Editing a nanobody against a DUF4326 domain-containing protein

The site on this DUF4326 domain-containing protein from Hyphomicrobiales posed a mixed chemical problem: small and branched hydrophobic residues lay among charged ones on its helices, beside a C-terminal tail with backbone groups available for hydrogen bonding. A nanobody had to cover the greasy surface while accommodating its polar surroundings.

Target sequence: MTPAQPQRLVLSRRRGFDLQAISQALNGLPAKRVSRPGPWGNPFTIEAVMAEMGLSREAAQARAVEAFGRWIAGLPTELAAHGQPPSRETIRAALAGHNLACWCAAGTPCHADILIAIANSVAPD

Starting nanobody: QVQLVESGGGPVEAGGSLRLSCAASGRTSDIYNMAWFRQAPGKEREFLSVLFLLINAISIADSVKGRFTMSRDPAKITVYLQMNGLKPEDTAVYYCAASTTFFYGLRPDSSEYDDWGQGTQVTVSS

The two are predicted to dock like this:
Amino acid sequence: MTPAQPQRLVLSRRRGFDLQAISQALNGLPAKRVSRPGPWGNPFTIEAVMAEMGLSREAAQARAVEAFGRWIAGLPTELAAHGQPPSRETIRAALAGHNLACWCAAGTPCHADILIAIANSVAPD
Amino acid sequence: QVQLVESGGGPVEAGGSLRLSCAASGRTSDIYNMAWFRQAPGKEREFLSVLFLLINAISIADSVKGRFTMSRDPAKITVYLQMNGLKPEDTAVYYCAASTTFFYGLRPDSSEYDDWGQGTQVTVSS
């Protein structure tokens, strides 16, 4: 009876892909998309980071996720401003107990991992 | 490279408490996560807890929730594991680990950590 642990899922365009069915089969949890467009997308796009910082796509992906984490935490990002991040409370209310899906390949950086951590963890103090 | 040094282990009677610490040195600005694992004789390494430094959040394994808590020193890259209500089955070598790679999910695989301490022995007697 141990609660399942939310995990990251990778979206696919293959015919027959069913996000909720895959999520249910994995660990019984519902899924939510956190890709763009939508309220949970990473506003720091890989393309913008590549252009602004002159980075390879792989390096820009990592930097975009780091920028998302800093933005959520209220820290400077050294990239273009994107307004106020959602609060930790808003993230928990919307995303706790859900597997989170995005296009990022397995084993690569993704802002979904940050959202999972915030939605389902506690502050150290 | 990051160097990790655990301390605070030792013998303790069942029901007792210990506080482990792990101090990080070297290229600590590159650390994304710090974690505690343990390994009992003849068993695989078991995840206990992780601190996500960038977002200042902690996840702890269900098996030790309510007895173990993780914390950090806000002034330096040092993490602690407070262990209360210790049982003989908690006897293990306790390891600190660090990763420069942002990991996936709440319970990271030990293979996702790049740097490990040498471990500190905790022995819980009845």

All structures and changes in binding were computed, with none measured. Numbering runs sequentially along each chain, without an antibody scheme. Every edit was made in the nanobody, and each mutant was built on and compared with the incumbent, the best design up to that point.

1. The model suggested that I55L, I58V and Y104D together left affinity about where it was. In CDR2, L55 kept the backbone hydrogen bond to target R88 but traded target I118 for G69, while the backbone bond at position 58 moved from target V122 to S121. In CDR3, D104 lost the tyrosine's contact with target D113. The pose shifted, and new contacts may have offset the losses. The starting design stayed.

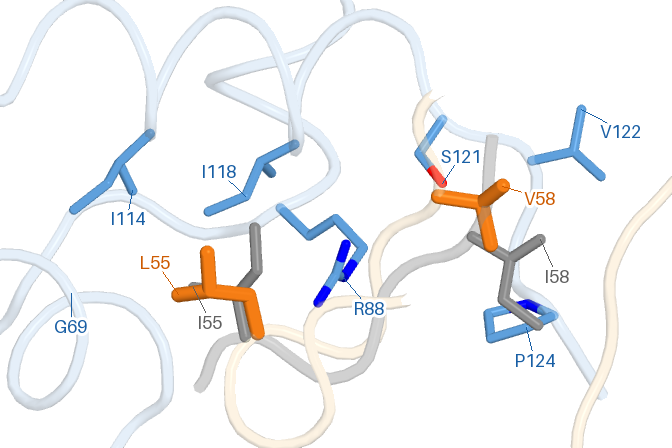
I55L and I58V near target R88, I114, S121 and V122, with old side chains gray, new ones orange and target residues blue. Each close-up shows one of several predicted models, with close polar atoms joined by dashes; the text counts only contacts that most of the models share.

2. Next came I55M, which was predicted to hurt binding and was dropped. The isoleucine had rested against target I114 and I118, whereas the mutant could not be placed reliably. This hydrophobic patch may prefer a compact, branched side chain to a longer, flexible one.

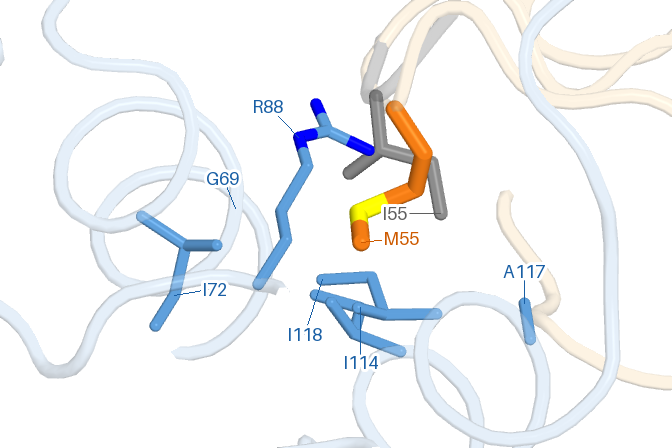
I55M laid onto the earlier pose, among target G69, I72, I114 and I118.

3. Carrying N56V, the nanobody was expected to bind like the incumbent, which stayed. Valine met target P124 as asparagine had and added a backbone hydrogen bond to target R88, while framework R72 lost touch with that proline. The amide side chain seemed dispensable.

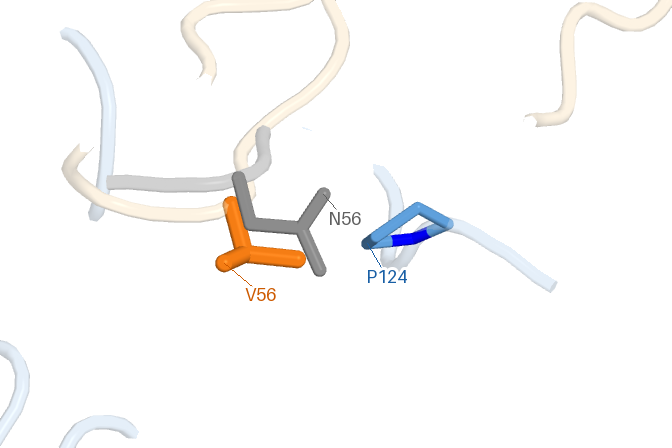
N56V beside target P124.

4. The mutant with L51H, I58T and F102W was classed, by prediction, as strongly affinity-reducing. Binder L51 had grazed target P124, I58 had packed against it, and F102 had lacked a steady partner. No dependable pose emerged. Added polarity near the tail or extra bulk in CDR3 could have been responsible, and all three edits were discarded.

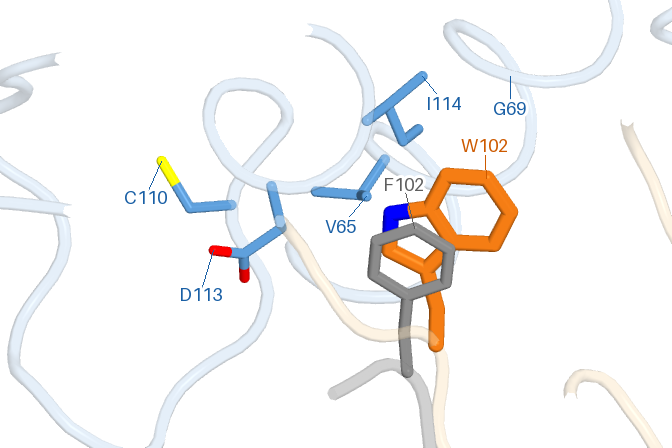
F102W laid onto the earlier pose, near target V65, C110, D113 and I114.

5. Introducing R107N kept the computed affinity about level, and the incumbent stood. The long CDR3 arginine had lain against target Q5, which asparagine scarcely reached, so that contact was probably worth little.

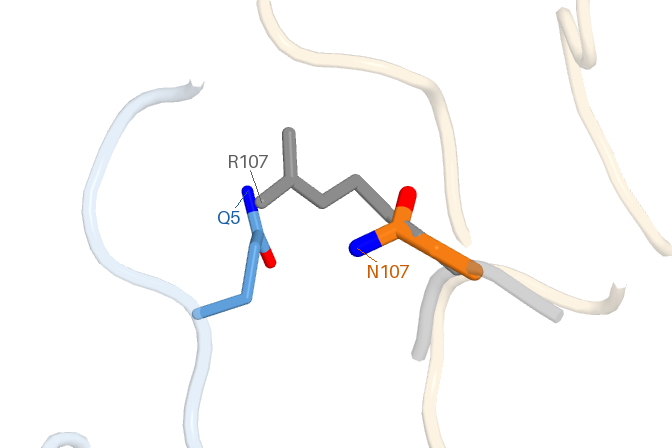
R107N beside target Q5.

6. The bottom line on F102E was greatly improved predicted binding, and this mutant became the incumbent. The CDR3 phenylalanine had made no stable contact, and the glutamate sat near target E66, where like charges should repel. Elsewhere, binder I58 gained packing against target V122. The gain belonged to this single edit, but the contacts did not explain its size.

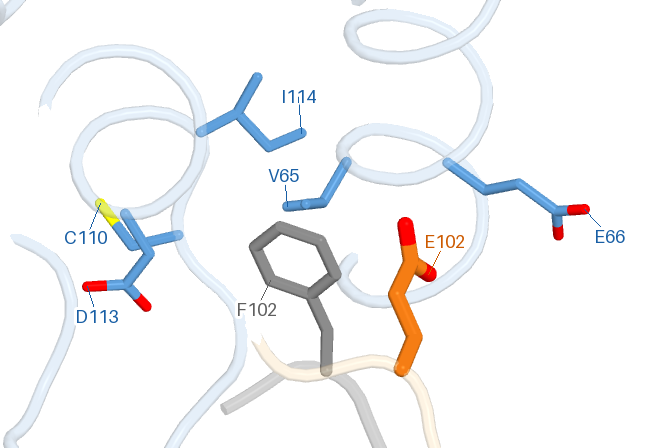
F102E near target V65, E66 and D113.

7. The model suggested that I58V, Y104F and R107E left affinity lower than before, so none was kept. V58 held the backbone pairing with target V122 but no longer packed against it. F104 retained the ring's contacts with target D113, I114 and A117, while E107 only brushed target Q5. New contacts from framework M70 and S71 to target D125 apparently did not compensate, and no one edit could be blamed.

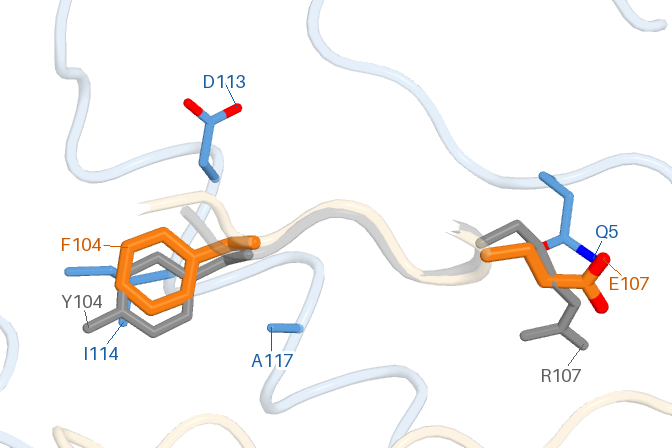
Y104F and R107E with target Q5, D113, I114 and A117.

8. As for I58Y, it made no appreciable difference to modelled binding and was not adopted. Tyrosine preserved the backbone pairing with target V122 and spread across V122, A123 and P124, but binder I55 lost target I114. Better coverage of the tail may have been paid for on the helix.

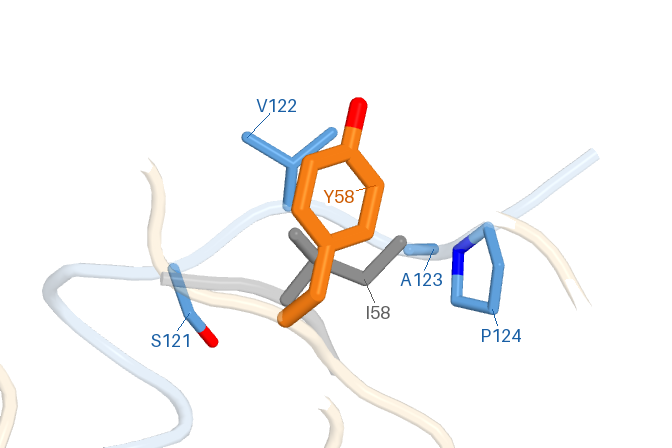
I58Y along target V122, A123 and P124.

9. Carrying I58L, Y104W and L106T, the nanobody was predicted to bind far worse than the incumbent, which remained. The edits altered the contact with the tail, enlarged the ring over target D113, I114 and A117, and replaced the leucine lying on target I116 and N120. Smaller, polar threonine might cover that surface poorly, but without a trustworthy pose the cause stayed open.

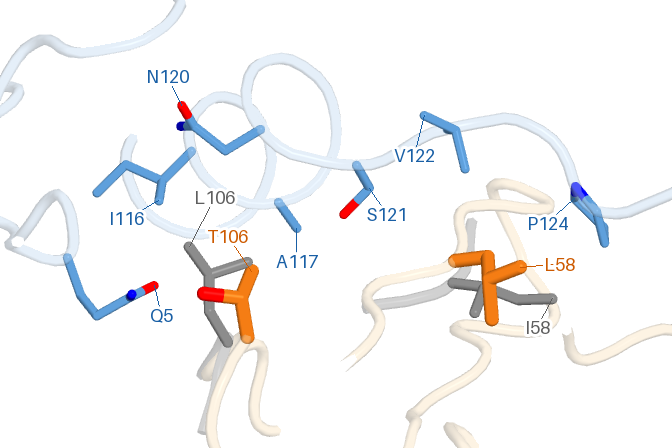
I58L and L106T with target I116, N120, V122 and P124.

10. The mutant combining F52Y, A57P and Y104F was computed to be strongly affinity-reducing and was set aside. Its placement was uncertain. Binder F52 had covered target A117, where an added hydroxyl might be hard to accommodate, and A57 had skimmed the tail. Proline there would remove a backbone NH and could distort CDR2, though its effect could not be separated from the two ring edits.

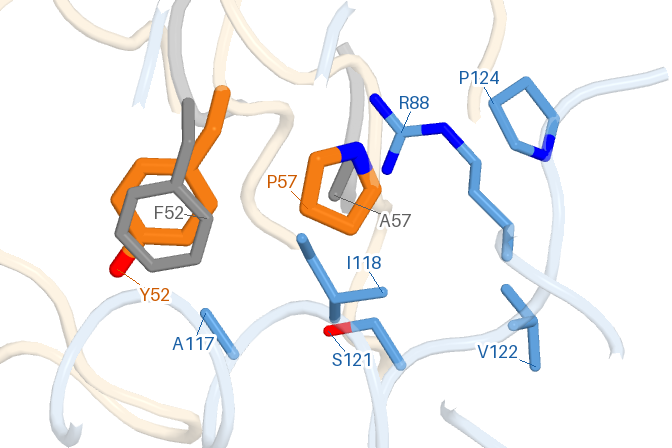
A57P and F52Y near target R88, A117, I118 and S121.

11. Introducing L54H, I55F and N56W sharply lowered predicted affinity, leaving the incumbent in place. Binder L54 had fitted against target G69 and R70, I55 against target G69, I114 and I118, and N56 against target P124. Three consecutive rings may have crowded this close approach, although there was no convincing pose to confirm it.

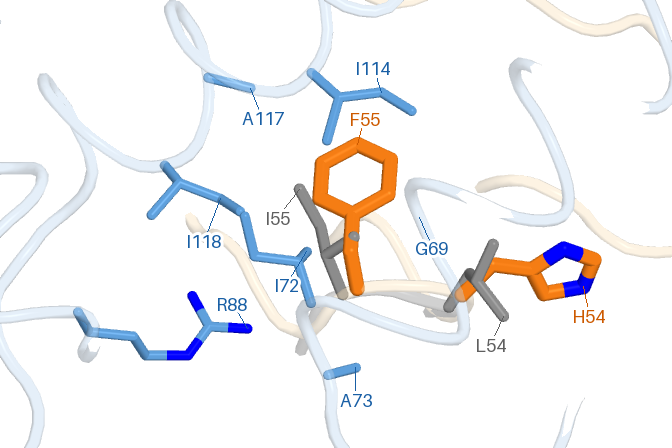
I55F and L54H among target G69, A73, I114 and I118.

12. The verdict on L51F, I58V and L106F was much poorer modelled binding, and they were rejected. In a shifted pose, F51 reached target A123, while V58 bonded to target S121 instead of V122 and lost its packing on the tail. F106 left target I116 and N120 for Q5. The larger rings may have pushed the nanobody out of register.

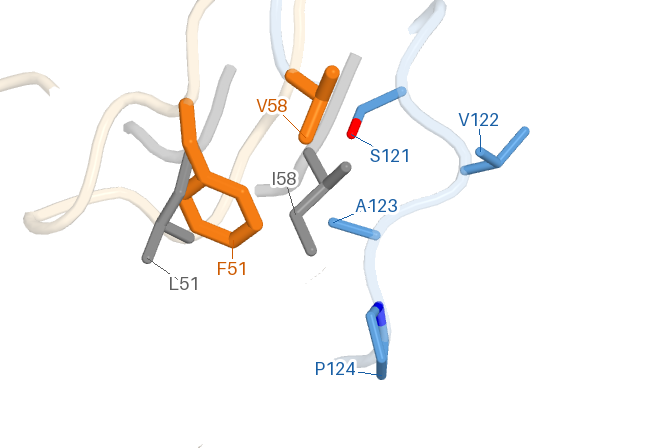
I58V and L51F along target S121, V122, A123 and P124.

13. The model suggested that N56Y, E102D and Y104Q left affinity far lower, so the incumbent held. These edits added bulk beside target P124, shortened the acid near target E66, and removed the ring over target D113, I114 and A117. The complex was too uncertain to show which mattered.

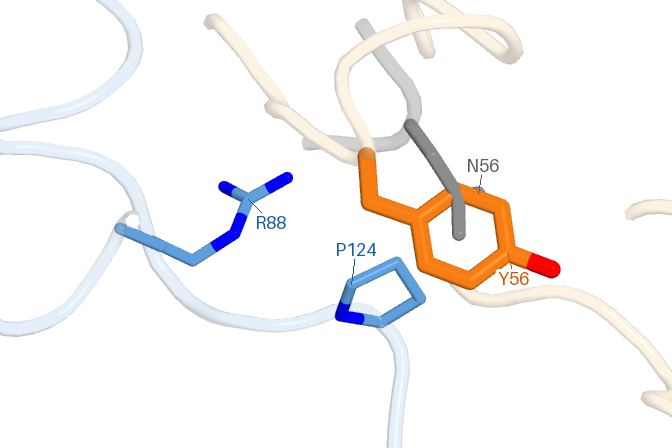
N56Y near target R88 and P124.

14. Then came L54I, A57V and T100K, which together were predicted to help binding and formed the new incumbent. Where alanine had made only glancing contacts, V57 packed against target A117 and I118. I54 kept target R70 but lost G69, K100 found no steady partner, and binder E102 gained a salt bridge to target R70. The added hydrophobic packing and ion pair plausibly outweighed the losses, which included I55's contact with target I118 and I58's backbone pairing with target V122.

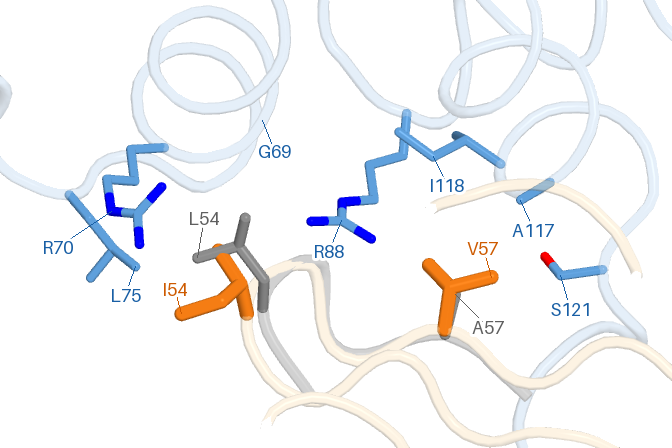
L54I and A57V with target G69, R70, A117 and I118.

15. Carrying I58V, G105S and E112K, the nanobody was expected to bind better than the incumbent, and replaced it. Binder I58 had drifted almost clear of the tail, and V58 regained the backbone pairing with target V122 and packing against P124. Binder I54 and I55 recovered target G69 and I118 respectively, as V57 moved from target A117 and I118 to S121. Neither S105 nor K112 held a steady contact. Reseating CDR2 was a plausible explanation, but I58V had also appeared in neutral and poorer mutants and could not take sole credit.

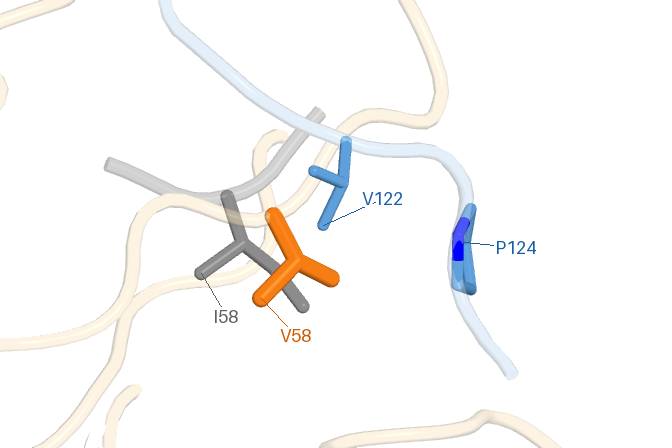
I58V beside target V122 and P124.

16. The Y104R mutant fell in the strongly affinity-reducing class by prediction and was not kept. Tyrosine had covered target D113, I114 and A117, and with arginine no reliable pose was found. Any attraction to target D113 was apparently insufficient. Since aspartate had been tolerated here in the first mutant, among other edits and in a shifted pose, losing the ring may not have been the whole cause.

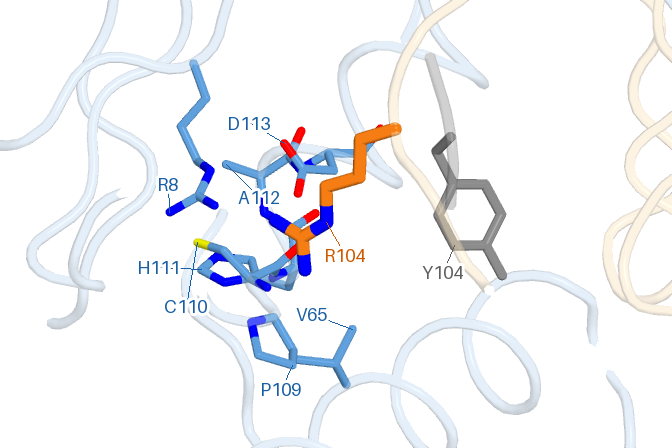
Y104R laid onto the earlier pose, near target R8, C110 and D113.

17. Introducing S59Y, Y104W and R107N greatly lowered computed affinity, and the incumbent stayed. Y59 gained a hydrogen bond to target Q5 as N107 largely withdrew from it. W104 kept target D113 and I114 but lost A117, while binder I54 and I55 both lost target G69, and I55 also lost I114. Because R107N alone had been neutral earlier, the two bulkier residues were the likelier cause.

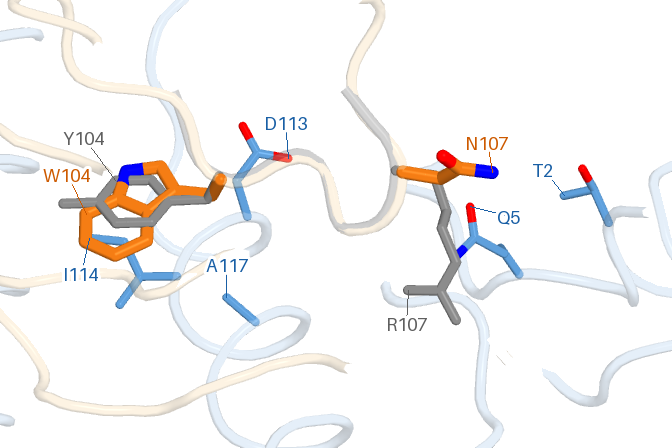
Y104W and R107N with target Q5, D113, I114 and A117.

The best design overall was mutant 15, carrying L54I, A57V, I58V, T100K, F102E, G105S and E112K. It was predicted to bind far better than the start, with a confidently modelled interface.

Final nanobody: QVQLVESGGGPVEAGGSLRLSCAASGRTSDIYNMAWFRQAPGKEREFLSVLFLIINVVSIADSVKGRFTMSRDPAKITVYLQMNGLKPEDTAVYYCAASKTEFYSLRPDSSKYDDWGQGTQVTVSS

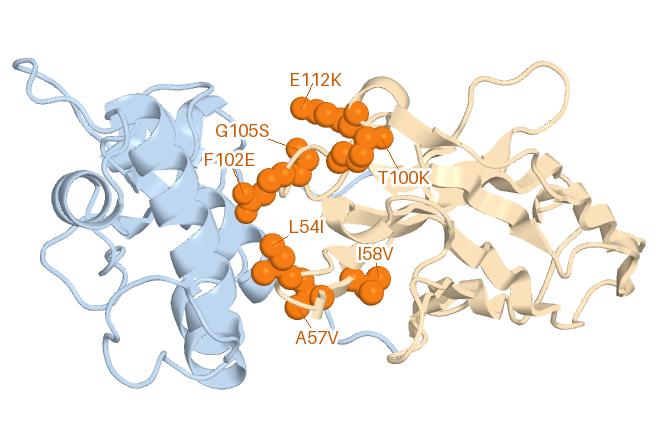
The final complex, with the target pale blue, the nanobody pale orange and side chains that differ from the start as orange spheres.

Against this target, the predictions favored a compact, hydrophobic CDR2: F52 on target A117, a branched residue at 54 against target G69 and R70, and I55 on target G69, I114 and I118, with a backbone bond to R88. Valines at 57 and 58 suited the tail, which made backbone pairs through target V122 with binder V58 and through target D125 with framework M70. In CDR3, they favored Y104 over target D113, I114 and A117, and L106 over target I116, A117 and N120. Glutamate at 102 gave the one large predicted gain, for reasons that remained unclear.

Positions 56, 58 and 107 each tolerated a single substitution. The predictions argued directly against methionine at 55 and arginine at 104. Less certainly, because the edits came in groups, they argued against crowding 54 to 56 with rings, proline at 57, tryptophan at 104 and replacing the leucine at 106.